Scientist: The site on this putative pre-16S rRNA nuclease from Myxococcus xanthus mixes exposed hydrocarbon with amides and charges of both signs. How does a helical minibinder cover the greasy parts while satisfying their polar neighbours?

The target is: MRTMGLDLGTKTIGVAVSDGLGLTAQGITTVRRTSLKADLAALATVASEHEVTHVVLGLPLNMDGSEGPRAEASRKFADTLAQSLGVTVELWDERLSTVAATRTLLEADVSRARRREVIDQVAAQFILQGWLDAHRPPDTDYHPDDYDSEP

The starting binder is: MSRRERALLRELKKWKRKAEEDPNPDSEENRIIFKANSFILASVLRRLFPDVDYDYLKARIDRLFKELSPKEAREKAAEILMEILEEELR

In silico complex, binder last:
Amino acid sequence: MRTMGLDLGTKTIGVAVSDGLGLTAQGITTVRRTSLKADLAALATVASEHEVTHVVLGLPLNMDGSEGPRAEASRKFADTLAQSLGVTVELWDERLSTVAATRTLLEADVSRARRREVIDQVAAQFILQGWLDAHRPPDTDYHPDDYDSEP
Amino acid sequence: MSRRERALLRELKKWKRKAEEDPNPDSEENRIIFKANSFILASVLRRLFPDVDYDYLKARIDRLFKELSPKEAREKAAEILMEILEEELR
């Protein structure tokens, strides 16, 4: 049972998935956008392969906190994604985590020509990690799922 | 050591080992990816051990990636994170 993090770009969708314990966000892939139907199908494949039950989609607000076209596109995509995948989809304000500060540090290291593809995948990781950090799973689970375990 | 502490240690060891398997470890794409993964692992360490100074750790990792090749920086970041984890587990 895993959470998938998404960063919706104009040409790509960055994809990350949580580990089985909800500890780390792991970068999975970047989906090249072609059509809404194809995009959703690619995400459904990732969700099925990783047993995803919850999706966190970044909400790219303007610097003043208002919504622009990117935020509106994200809201529409979230609605369609929830319907299509049959999973819960939550919008996550990218400013509520380390995503914005970390994105700034990462952008300083990248040429402009390659920024979009790599940054979208990494942005999905930080979106998901910010959500994981803020939504710590309960410690009431008495069935360990990590079987490298043991004394 | 708890389940989550063991999982973090396992992820750090795996992450350090995979640096040797990458055919082009010093690409600029990997600079971004390795730095991002280092920050993710540091964030997890802070959640397990709230007294860890996360801002200082992030600044130190950032400097590694400015001063070293991506492969070297990844290796040093993994070592630092593992040392902190091992100290917290003592």

Colleague: Every structure and outcome here is computed, with no experiment behind it. The binder's second helix lies against target L106, V118, V122 and F126, while its first reaches the loop carrying L21 and L23. Each candidate is compared with the template, the best design so far.

Scientist: Would R4K with L8M in the binder be expected to raise or lower binding?

Colleague: Neither, most likely, so the template stays. R4 rests against target L23, near the like charge of R136, whereas K4 only skims that area. M8 meets L23 more fully than leucine does, with no net benefit.

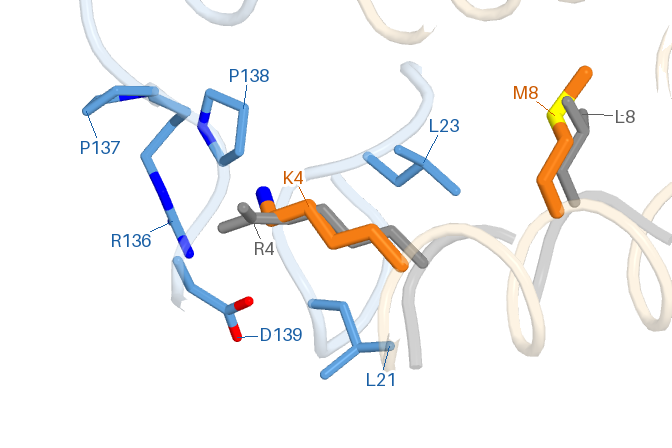
R4K and L8M near target L21, L23 and R136 to D139, with old side chains gray, new ones orange and target residues blue. Dashes in these pictures mark polar contacts in a single prediction; some don't hold up in repeat predictions, and the text doesn't count them.

Scientist: Does a candidate with L8W, A36M and D62Y bind less or more avidly?

Colleague: Far less avidly, by prediction. In the template, A36 sits against target V122 and F126, while L8 grazes L23 and D62 grazes L105. All three side chains grow, but the candidate has no reliable placement, so the cause is unclear.

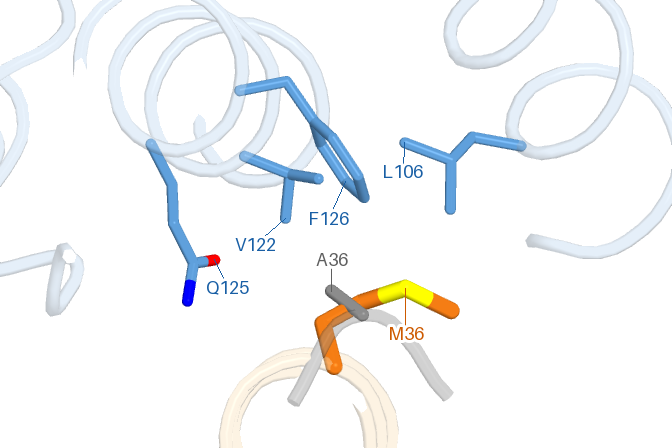
A36M beside target L106, V122, Q125 and F126.

Scientist: Estimate whether R10K with K35A improves, impairs or maintains binding.

Colleague: Likely maintains it, and neither is kept. Binder position 10 loses its salt bridge to target D146, and A35 gives up most of lysine's contact with L106, while R4 picks up D139. Neither lost contact seems essential here.

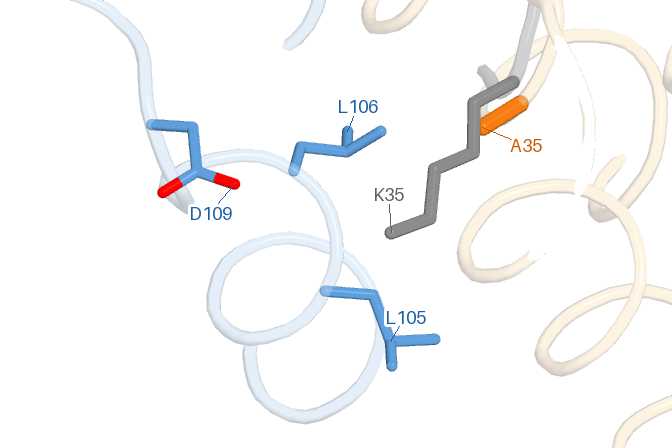
K35A near target L105, L106 and D109.

Scientist: Is a candidate with R3K, L8N and I40L going to bind worse?

Colleague: Yes, far worse in the prediction. Binder R3 normally touches target L21 and pairs with D141, L8 brushes L23, and I40 nestles among T24, Q125, F126 and Q129. Leucine branches differently and might fit there poorly, but without a dependable model of the complex, any of the substitutions could be responsible.

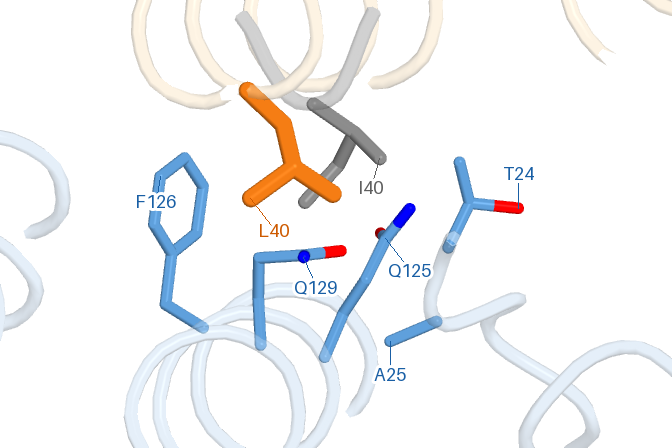
I40L among target T24, A25, Q125, F126 and Q129.

Scientist: Briefly: E29Q plus F39D, and binding?

Colleague: Predicted to impair it. Q29 still touches target V118 but loses the salt bridge to R114. F39 covers target T102, L105 and F126, whereas D39 hardly reaches F126. Losing an ion pair and putting a charge beside hydrocarbon could both cost something.

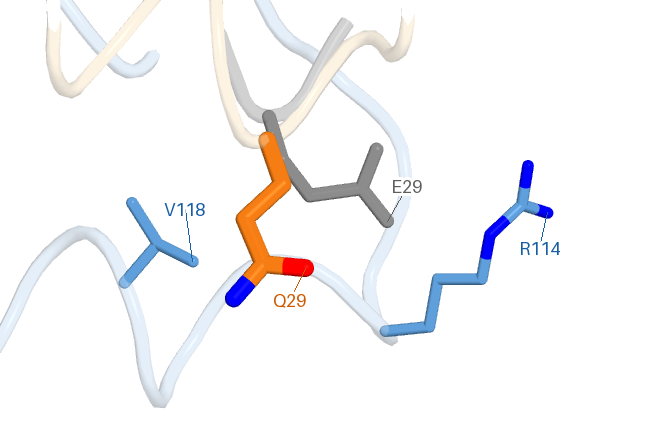
E29Q beside target R114 and V118.

Scientist: Would R3Y, K35M and R47Q together outcompete the template?

Colleague: Plausibly not; they look evenly matched, and the template stands. Y3 keeps target L21 but loses the D141 salt bridge, and M35 touches D109 as well as L106. Q47 stays against D133, shedding both a backbone hydrogen bond and the like charge near R136. Binder S2 and R4 gain contact with D139, so gains and losses may cancel.

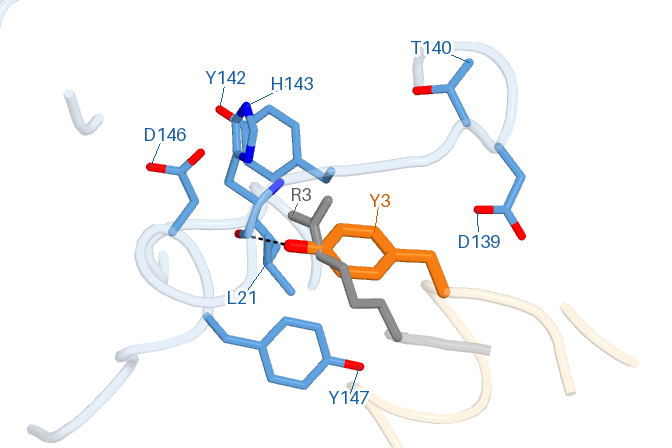
R3Y near target L21, D139, T140 and D146.

Scientist: Should I32V with V44L raise or lower binding?

Colleague: Lower it sharply, most likely. The shorter V32 keeps target V118 and exchanges L106 for V110. L44 touches L23, just as valine does. These modest differences don't explain so large a drop.

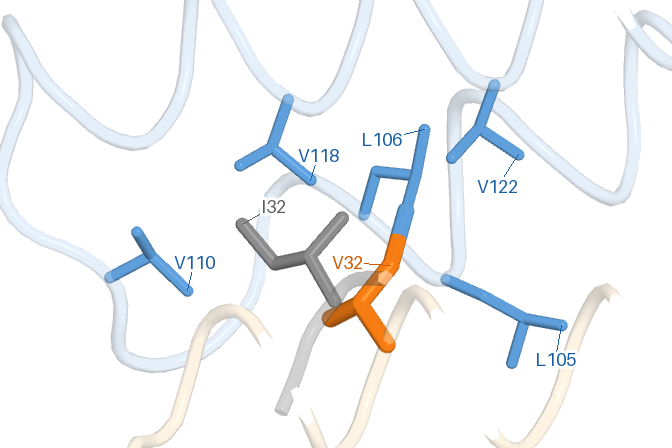
I32V near target L106, V110, V118 and V122.

Scientist: With R4Q, L8T and I32F, is binding less or more avid?

Colleague: Less avid, as modelled. F32 adds target A113, I119 and V122 to isoleucine's contacts, and binder E29 gains a salt bridge to R115. However, Q4 loses its hold on L23, which T8 only brushes. Broader contact at one spot does not guarantee a better interface.

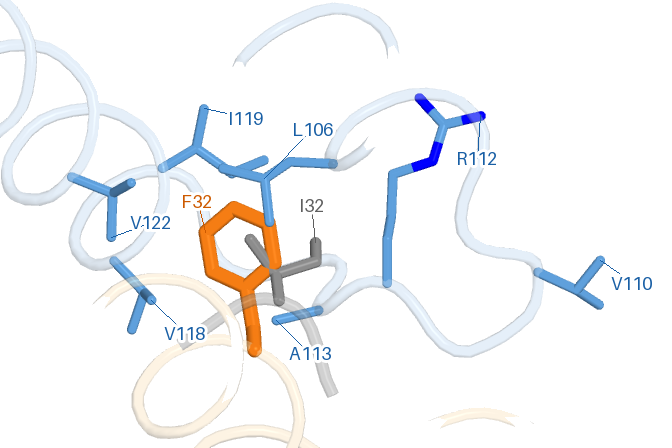
I32F among target L106, A113, V118, I119 and V122.

Scientist: What is your estimate for R4Y, I32V and N37H?

Colleague: They likely improve binding, and this becomes the template. Y4 lies against target L23, R136 and D139 and hydrogen-bonds to the backbone of P137. Tyrosine offers a broad ring and a hydroxyl without repelling R136, which may explain the gain, though it isn't isolated. H37 preserves the hydrogen bond to Q125, and binder I40 loses T24. V32 again touches V110 and V118, so the earlier drop with I32V may reflect V44L or that pairing.

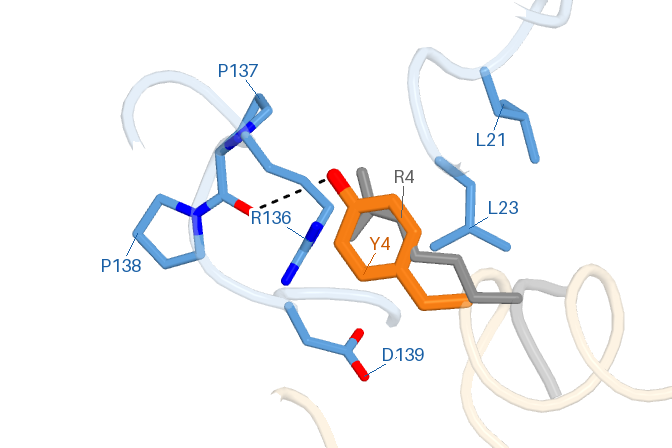
R4Y beside target L23, R136, P137 and D139.

Scientist: Will E29L with A36L bind worse than this template?

Colleague: Yes, much worse, the prediction says. Leucine cannot reproduce E29's salt bridge to target R114, and L36 changes the shape facing V122 and F126. No trustworthy pose emerges to show which matters.

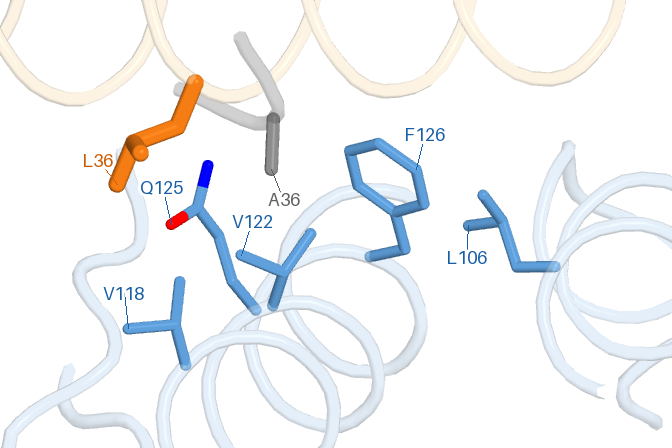
A36L near target L106, V118, V122 and F126.

Scientist: In brief, what do L8M and K35Q do to binding?

Colleague: They are expected to impair it. In this template, binder K35 forms a salt bridge with target D109; neutral Q35 rests against L106 instead. M8 only grazes L23, like leucine, and binder R47 gains a hydrogen bond to the R136 backbone. The lost ion pair is a plausible cause: replacing K35 was tolerated in the starting design, which lacks that pairing.

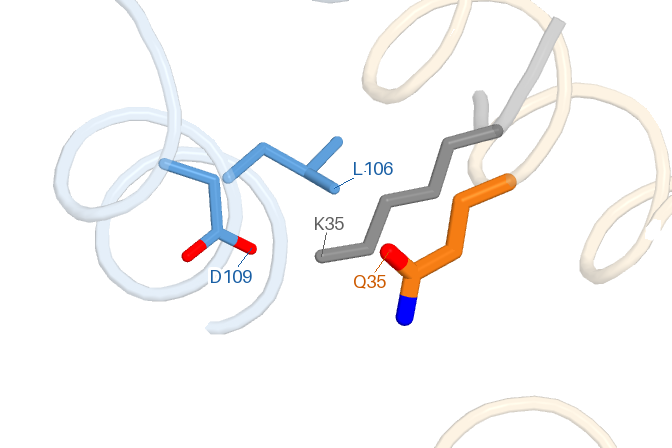
K35Q beside target L106 and D109.

Scientist: Would E28K with D62N outcompete the template?

Colleague: Plausibly not; they appear level, so neither carries forward. Position 28 only skirts target R112 with either charge, and N62 scarcely reaches L105. Both seem peripheral. Binder E29 gains a salt bridge to R115 and K35 a hydrogen bond to the L105 backbone, without evident advantage.

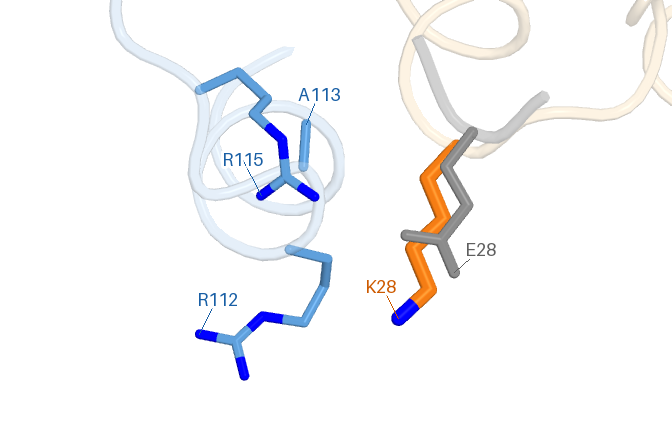
E28K near target R112, A113 and R115.

Scientist: Would you expect E28L, E29F and A36L to raise or lower binding?

Colleague: Lower it greatly, most likely. Two acids near target R112 and R114 become hydrophobic, and leucine again faces V122 and F126. The docking is too uncertain to read contacts. Every candidate lacking E29 fares worse, suggesting its charge matters, though other substitutions always come along.

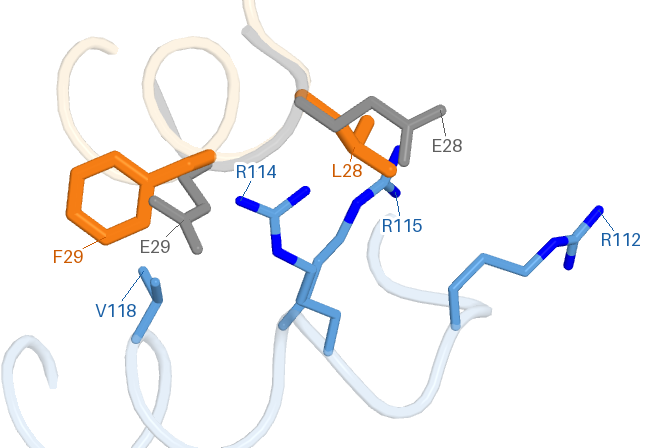
E29F and E28L laid onto the template's pose, near target R112, R114, R115 and V118.

Scientist: Does A7E with A36V bind less or more avidly?

Colleague: More avidly, by prediction, and it becomes the template. V36 adds target L106 to V122 and F126, plausibly filling space that alanine leaves empty. E7 reaches D19, L21 and L23, where alanine only brushes the leucines, though it brings like charges together at D19. The pose also shifts: binder E11 meets D19, V32 meets A113, and R47 loses its hydrogen bond to the D133 backbone. The credit can't be divided.

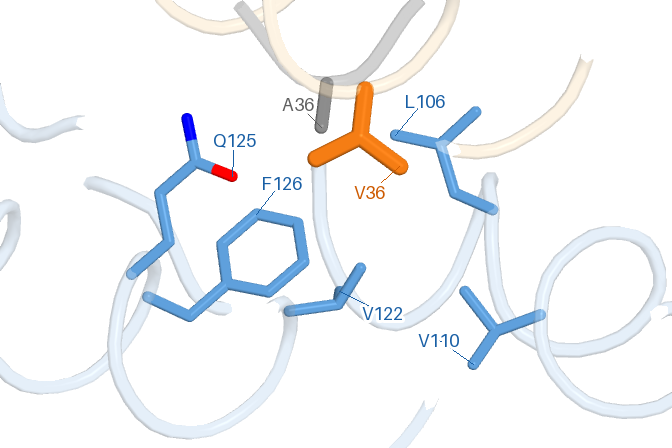
A36V among target L106, V110, V122 and F126.

Scientist: And your estimate for E11N with V36M?

Colleague: Binding likely improves, and both are kept. Binder E11 crowds the like-charged target D19, whereas neutral N11 hydrogen-bonds to D19 and T24, apparently turning repulsion into pairing. M36 retains L106, V122 and F126. The pose shifts again, with binder E29 pairing with R114 while V32 loses D109 and A113, and K35 loses L106. Methionine evidently fits here, so the earlier setback with A36M may stem from its companions or the different template.

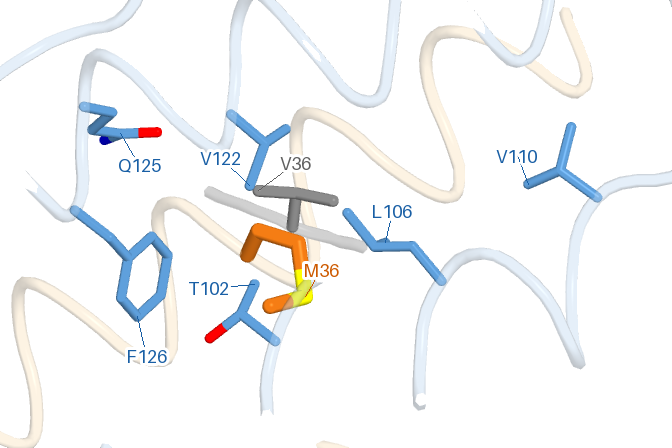
V36M among target L106, V122, Q125 and F126.

Scientist: Which design comes out best overall?

Colleague: This last one, predicted to bind far better than the start, with a confidently modelled interface. It carries R4Y, A7E, E11N, I32V, A36M and N37H.

Its sequence is: MSRYERELLRNLKKWKRKAEEDPNPDSEENRVIFKMHSFILASVLRRLFPDVDYDYLKARIDRLFKELSPKEAREKAAEILMEILEEELR

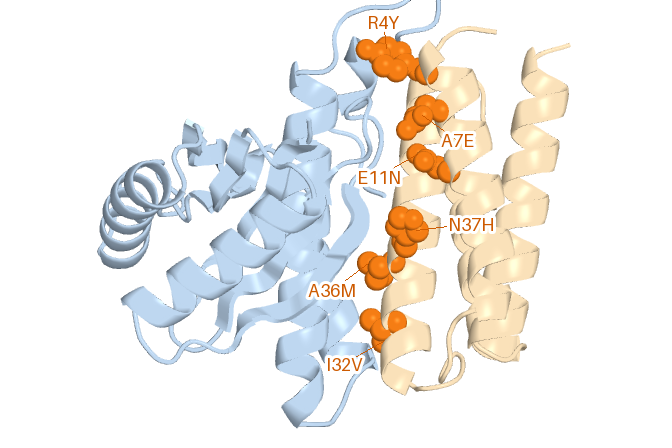
The final complex, with the target pale blue, the binder pale orange and side chains that differ from the start as orange spheres.

Scientist: So what does this target want from a binder?

Colleague: The predictions favor a hydrophobic second-helix face: binder V32 and I33 against target V118, valine or methionine at 36 against L106, V122 and F126, I40 against Q125, F126 and Q129, and V44 against L23. Around it they favor matched polar groups, with binder E29 pairing with R114, K35 with D109 and R47 with D133, and H37 hydrogen-bonding to Q125. On the first helix, they favor tyrosine at 4 between target L23 and the P137 loop, a side chain at 7 long enough to reach L21 and L23, and a neutral amide at 11 for D19 and T24.

They argue against removing the charge at 29, or at 35 once it pairs with D109, and against aspartate at 39. Leucine at 36, 40 or 44 appears only in much poorer candidates. These substitutions all come in combinations, so each warning remains an inference.